# A nanobody on a ParB N-terminal domain, mutant by mutant

The surface this nanobody covers combines strands, a helical stretch and several loops, with aromatic and aliphatic side chains set among polar ones. It belongs to a ParB N-terminal domain-containing protein from Actinomycetes. Every structure and outcome here is computed, and none has been confirmed by experiment.

Target sequence: MSQREFFQFLAYRWDVTKAQQIAATLPVHRFDPQPWFGWLNAVALNEEHISTVDLDRPIIAVRLREAEGNAMIIDGWHRIARAQREGVTALPIVVLSEDQEYQVRIFGGDKPGKHGS

Starting nanobody: QVQLQESGGGLVQAGGSLRLSCAASGRLSSNFIMGWFRQAPGKEREFVAAVNLKRDKTYNADSVKGRFTISRDNAKNTVSLQMNSLKPEDTAVYYCAALEVRSSGFAPEFYWGQGTQVTVSS

Numbering runs sequentially along each chain rather than following an antibody scheme. Residues are the nanobody's unless marked as the target's. Each mutant is built on the best design so far, the incumbent, and compared with it.

## The CDR3 and CDR2 loops

Is any binding benefit predicted from S104I, in CDR3?

Result: None, it is a predicted liability. Neither the starting design nor this mutant docks in a reliable pose, so no contacts can explain the loss.

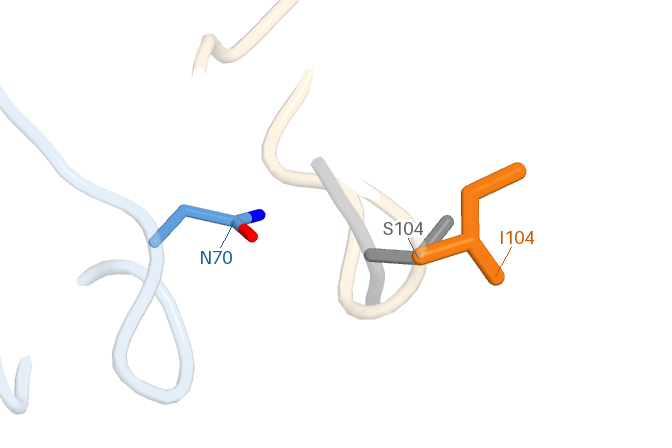
S104I near target N70, with the old side chain gray, the new one orange and target residues blue. In every panel, a dashed line is a polar contact in that particular model; the text counts only contacts that most of the models share.

Is a mutant with Y59L in CDR2 and L99V in CDR3 expected to keep, gain or lose binding?

Result: It is likely to lose binding. Both side chains shrink, but the pose remains uncertain and neither mutation can be singled out.

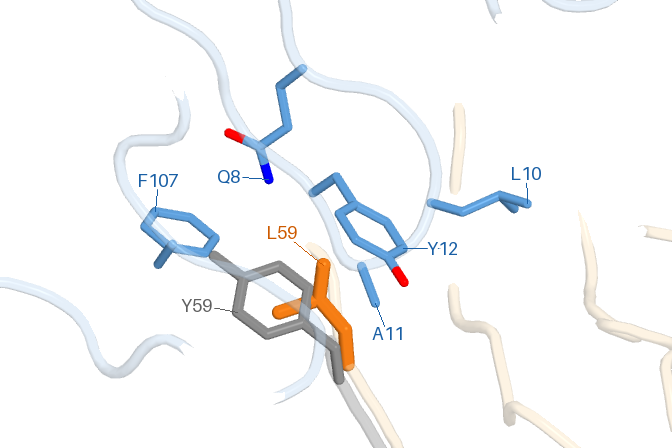
Y59L with target L10, A11, Y12 and F107.

If built, would the CDR3 mutant R102S be expected to beat the incumbent?

Result: Most likely yes, by a wide margin. A well-defined pose appears, with the backbone of S102 hydrogen-bonded to target N70. Since that bond needs no side chain, the long, charged arginine may simply have kept the loop from settling. R102S is carried forward.

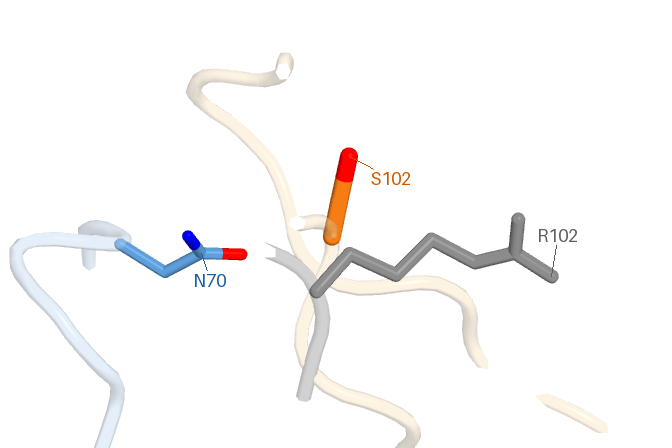
R102S beside target N70.

Which way does predicted binding move with Y59R?

Result: Sharply downward. Arginine rests against target A11 as tyrosine did, but nearby K57 loses its hydrogen bond to the backbone of target G109. A flat ring probably suits this spot better than a flexible, charged chain.

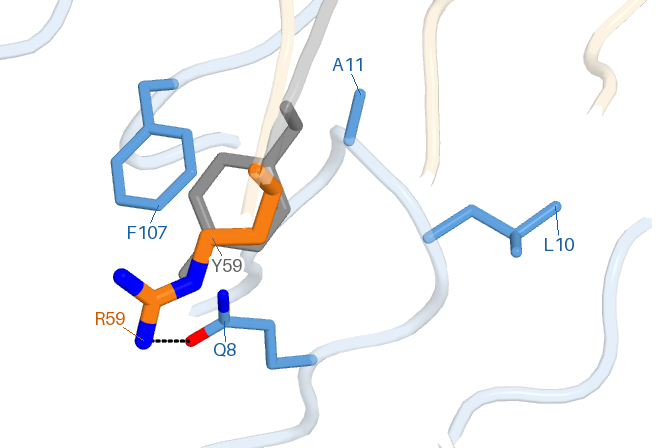
Y59R with target Q8, L10, A11 and F107.

## The edge of CDR1

Following N31K, how does the nanobody compare with the incumbent?

Result: It is predicted to bind better. N31 hydrogen-bonded to target E68, whereas lysine makes no lasting contact, and the K57 bond to target G109 also goes. In exchange, F32 settles against target Y12 and L64, and I33 against target Y12. The gain may be indirect, with CDR1 freed to seat its hydrophobic residues. N31K joins the incumbent.

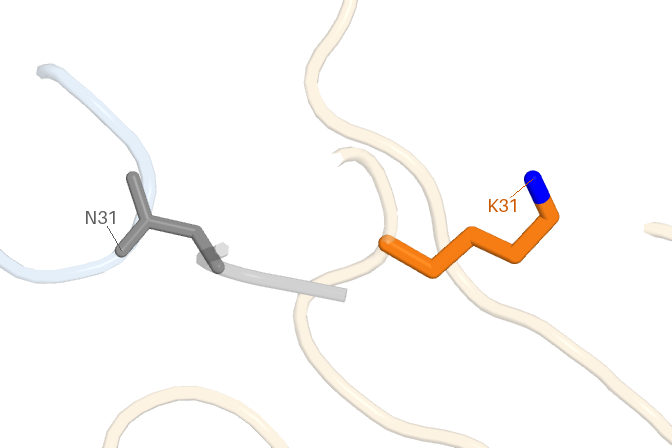
N31K, with the old nanobody laid onto the new pose.

## CDR3 and the target's aromatic residues

Will S102A with F110Y, both in CDR3, let the modelled nanobody engage more strongly?

Result: No, far less strongly. Alanine keeps the backbone bond to target N70, and tyrosine covers target F9, W39 and A42 as phenylalanine did. Elsewhere, F37 gains target F9 and F32 loses target Y12. These small changes hardly explain the drop, which could come from either mutation.

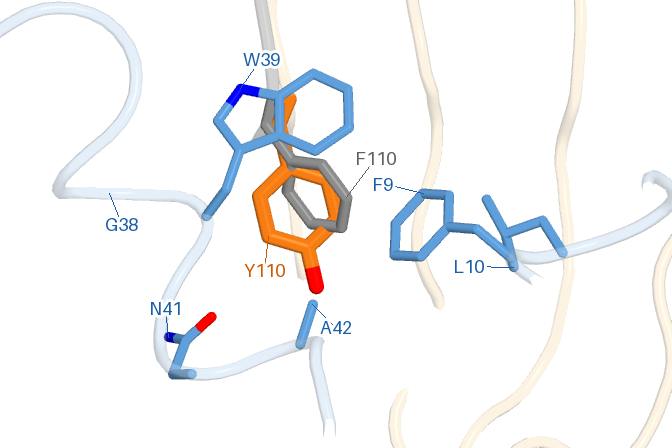
F110Y with target F9, W39, N41 and A42.

Does N52T in CDR2, together with F106S in CDR3, bring any predicted benefit?

Result: None, the pair is a large liability in the model. N52 hydrogen-bonded to target Y12, while F106 lay against target W36, A71, I93 and V95 and formed a backbone-to-backbone bond with target A71. The mutant has no dependable pose. Serine cannot fill such a hydrophobic pocket, a plausible cause, though N52T may contribute.

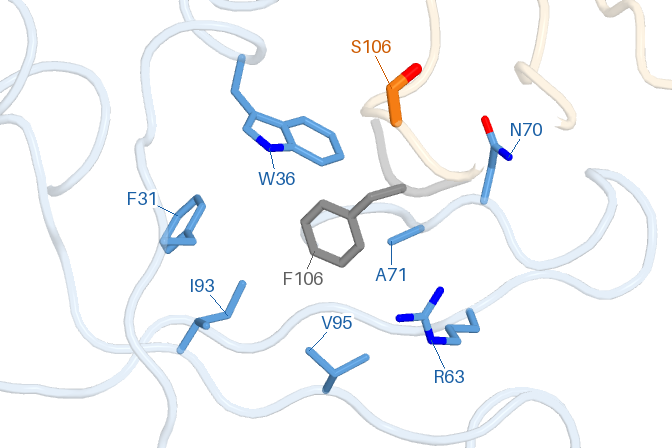
F106S overlaid with target W36, A71, I93 and V95.

Should we expect F106M with F110L to keep, gain or lose binding?

Result: A loss is likely. Methionine holds on to target A71, backbone bond included, but gives up target W36, I93 and V95. Leucine keeps target W39 but not F9 or A42. New contacts from F37, A50 and L99 apparently fail to compensate, suggesting that at least one of the two positions needs its ring.

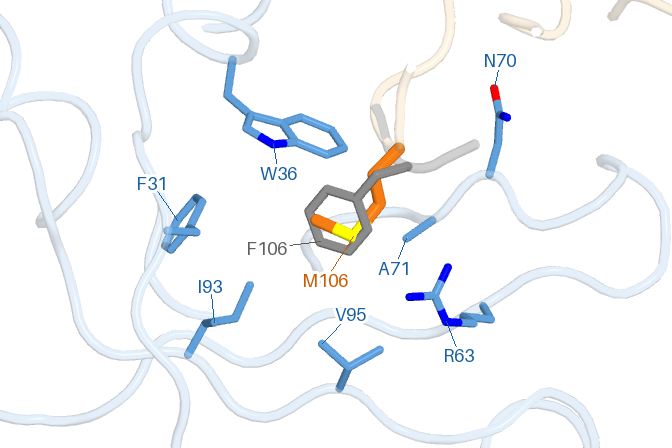
F106M with target W36, A71, I93 and V95.

Would P108L be predicted to outdo the incumbent?

Result: Probably not, they would be about even. Proline sat against target W36, W39 and N70. Leucine leaves target W36, reaches target A67 and A71, and adds backbone hydrogen bonds to target W39 and A71. The new contacts may just offset the loss of proline's rigidity. The incumbent keeps P108.

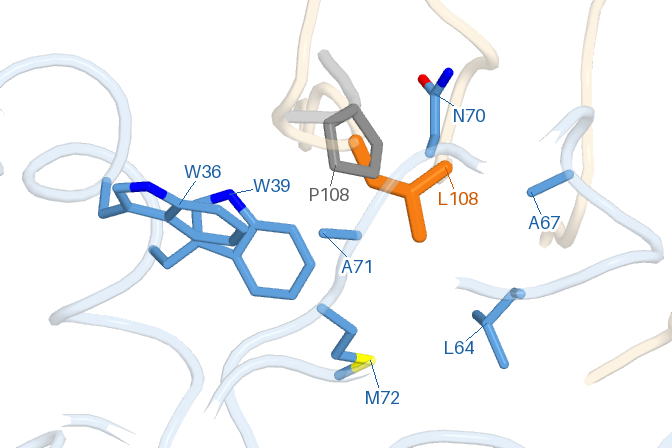
P108L with target W36, W39, A67, N70 and A71.

## Around the target's F9 to Y12 stretch

In which direction do I33V in CDR1 and N52D in CDR2 move predicted binding?

Result: Upward, it improves. The smaller valine touches target L10 and A11 where isoleucine touched target L10 and Y12. Aspartate gives up asparagine's bond to target Y12 and only grazes target G109. Meanwhile A50 gains target A11, L99 gains target F9, and P108 trades target W36 for M72. A snugger hydrophobic fit may be the reason, but the credit belongs to the pair, and both mutations are kept.

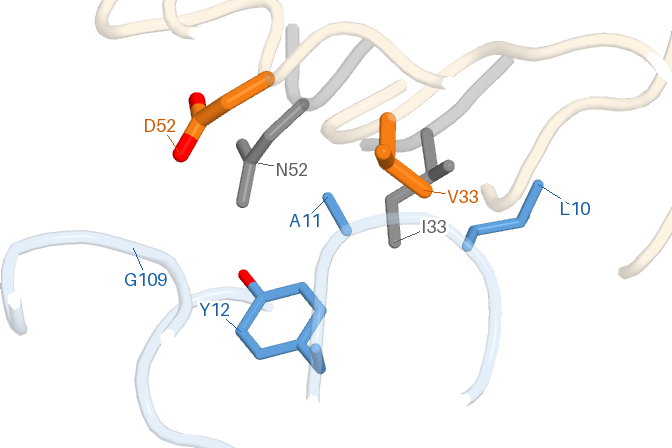
I33V and N52D with target L10, A11, Y12 and G109.

How does L99V, on its own, compare with the incumbent?

Result: It is predicted to bind far worse. Leucine nestles among target F9, L10, W39 and M72, while valine merely brushes the first three. One carbon shorter, it probably leaves a gap in this hydrophobic cluster.

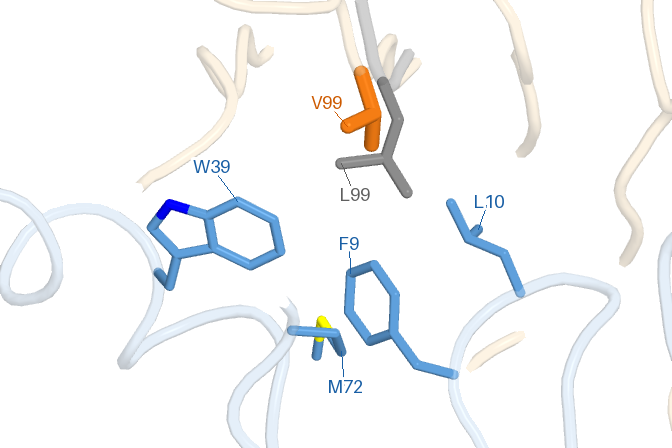
L99V with target F9, L10, W39 and M72.

Will F32D in CDR1 strengthen the modelled interaction?

Result: No, it weakens it greatly. The ring lay against target Y12, L64 and A67, and aspartate finds no stable partner. The pose shifts, with F37 and A50 losing target L10. A small, charged group seems a poor match for this largely nonpolar patch.

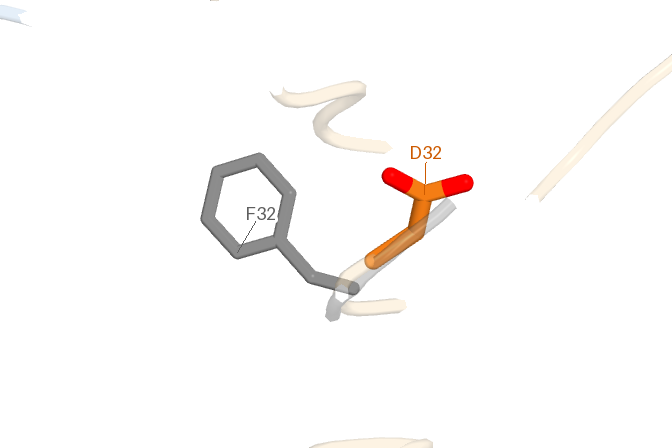
F32D, with the old nanobody laid onto the new pose.

## CDR3 near target N70

Is there a predicted benefit from S102R with F106T?

Result: None, they are a serious predicted liability. The complex no longer has a clear pose. Before, S102 bonded to target N70 through its backbone and F106 filled its pocket, by now including target A61. Arginine's return and the ring's removal are both plausible causes.

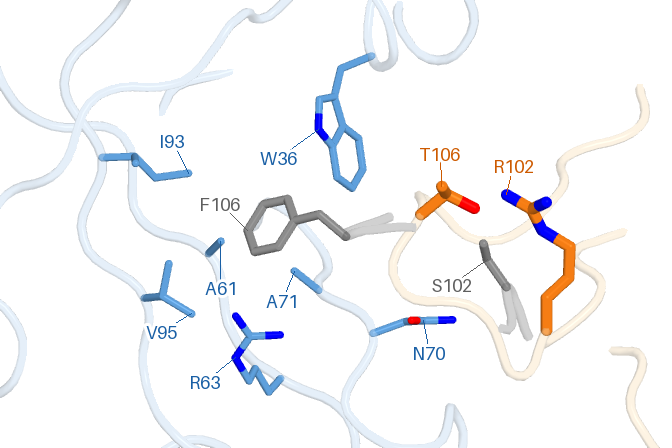
F106T and S102R with target W36, A61, N70, A71, I93 and V95.

Is G105K expected to keep, gain or lose binding?

Result: It is likely to lose a great deal. Glycine's backbone hydrogen-bonds to target N70, which lysine scarcely reaches. Glycine can adopt backbone angles that other residues resist, and the loop may need that freedom to make the bond.

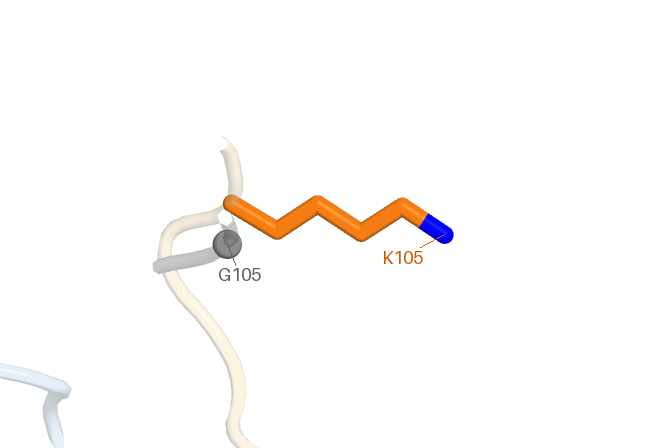
G105K in the nanobody's CDR3.

## CDR1, CDR2 and their neighbours

If built, would A50L in CDR2 be expected to beat the incumbent?

Result: Probably not, it would fall short. Alanine touches target L10 and A11, but leucine keeps only the first. V33 loses both, and F32 loses target Y12. The extra bulk appears to prop CDR1 away from the surface.

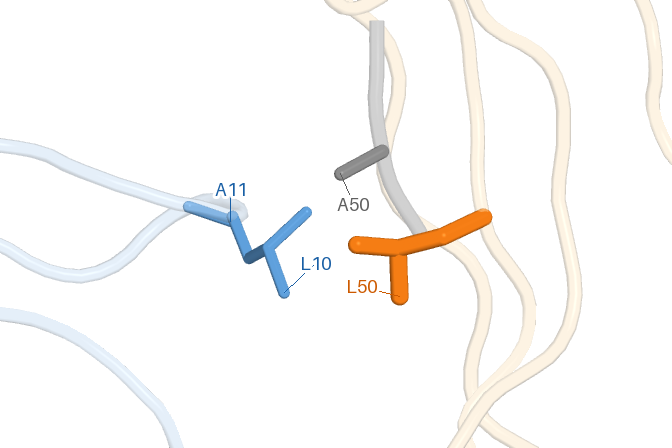
A50L with target L10 and A11.

Which way does V33P send predicted binding?

Result: Downward, it deteriorates. Proline keeps target L10 and A11 and adds target Y12, and K31 gains a salt bridge to target E68. However, F32 loses target Y12, R55 its packing on target G109, and L99 target M72. Proline's constrained backbone may unsettle better contacts than it creates.

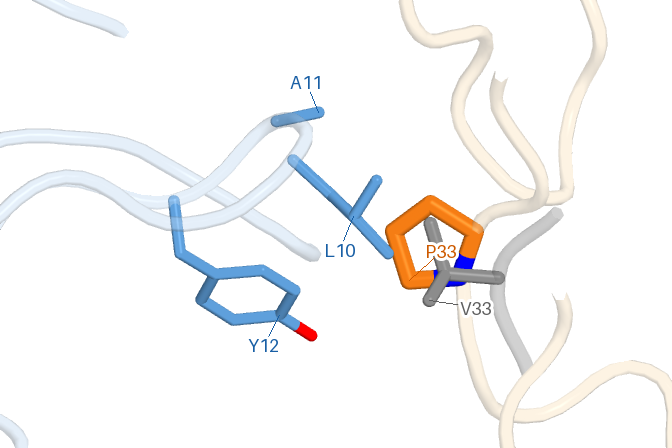
V33P with target L10, A11 and Y12.

With Y59K and S102L together, how does the nanobody compare with the incumbent?

Result: It is predicted to bind much worse. Tyrosine spanned target A11 and F107, while lysine retains only the alanine. Leucine preserves the backbone bond to target N70, but V33 and A50 both slip off target A11. The result echoes Y59R, although S102L may share the blame.

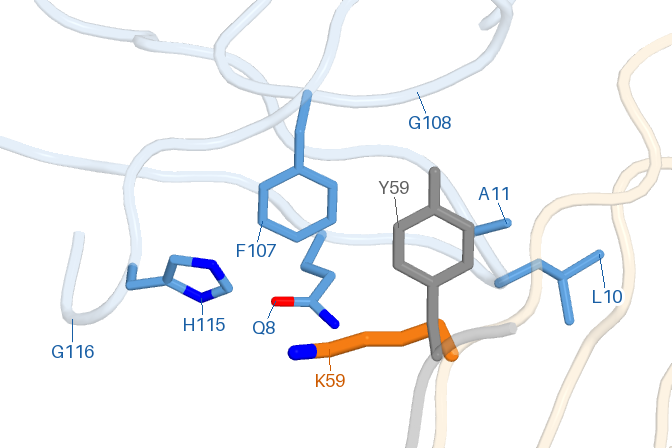
Y59K with target L10, A11, F107 and G108.

Will F32Y let the modelled nanobody engage more strongly?

Result: No, far less strongly. Tyrosine adds only a hydroxyl, yet it holds none of phenylalanine's contacts with target Y12, L64 and A67. V33 and A50 also lose target L10. The patch may have no room or bonding partner for that polar tip.

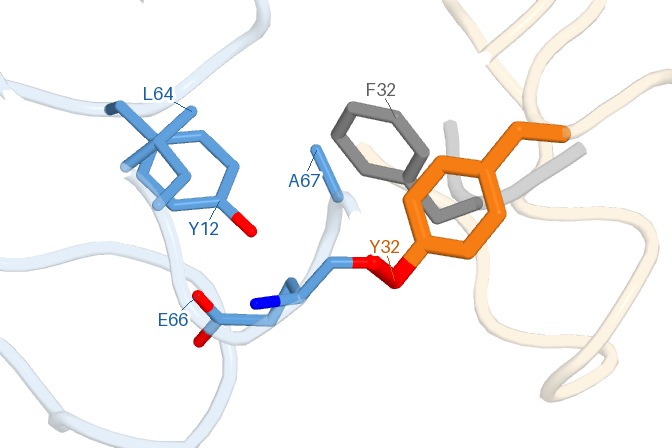
F32Y with target Y12, L64, E66 and A67.

## What this target wants

The best design carries N31K, I33V, N52D and R102S. It has a confidently modelled interface and is predicted to bind far better than the start.

Final nanobody: QVQLQESGGGLVQAGGSLRLSCAASGRLSSKFVMGWFRQAPGKEREFVAAVDLKRDKTYNADSVKGRFTISRDNAKNTVSLQMNSLKPEDTAVYYCAALEVSSSGFAPEFYWGQGTQVTVSS

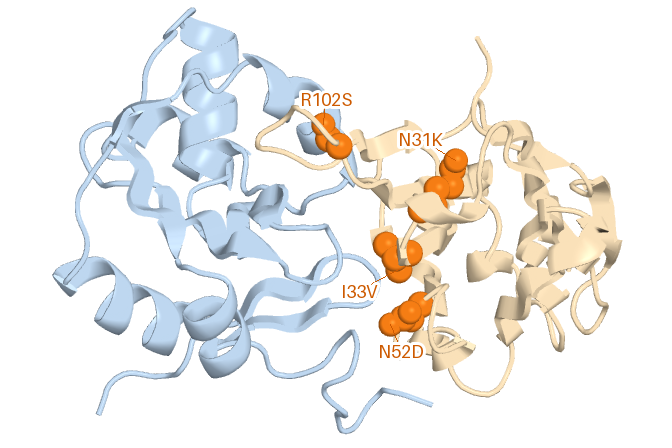
The final complex, with the target pale blue, the nanobody pale orange and the side chains that differ from the start as orange spheres.

The predictions favor closely fitted hydrophobic side chains: phenylalanine at 32 against target Y12, L64 and A67, leucine at 99 among target F9, L10, W39 and M72, and tyrosine at 59 over target A11 and F107. F106, in the pocket by target W36, and F110, on target F9 and W39, also look worth keeping, though neither was changed alone. Framework F37, F47 and W112 extend the packing, and R55 forms a salt bridge with target D110.

Where the chains come close, the predictions favor small residues: alanine at 50 and valine at 33, the latter gained alongside N52D, against target L10 and A11, and serine at 102 and glycine at 105, whose backbones bond to target N70. Position 31 does better with lysine than asparagine, and 108 accepts proline or leucine.

The modelled results argue against polar groups at 32, positive charge at 59, 102 or 105, proline at 33, added bulk at 50 and a shorter side chain at 99.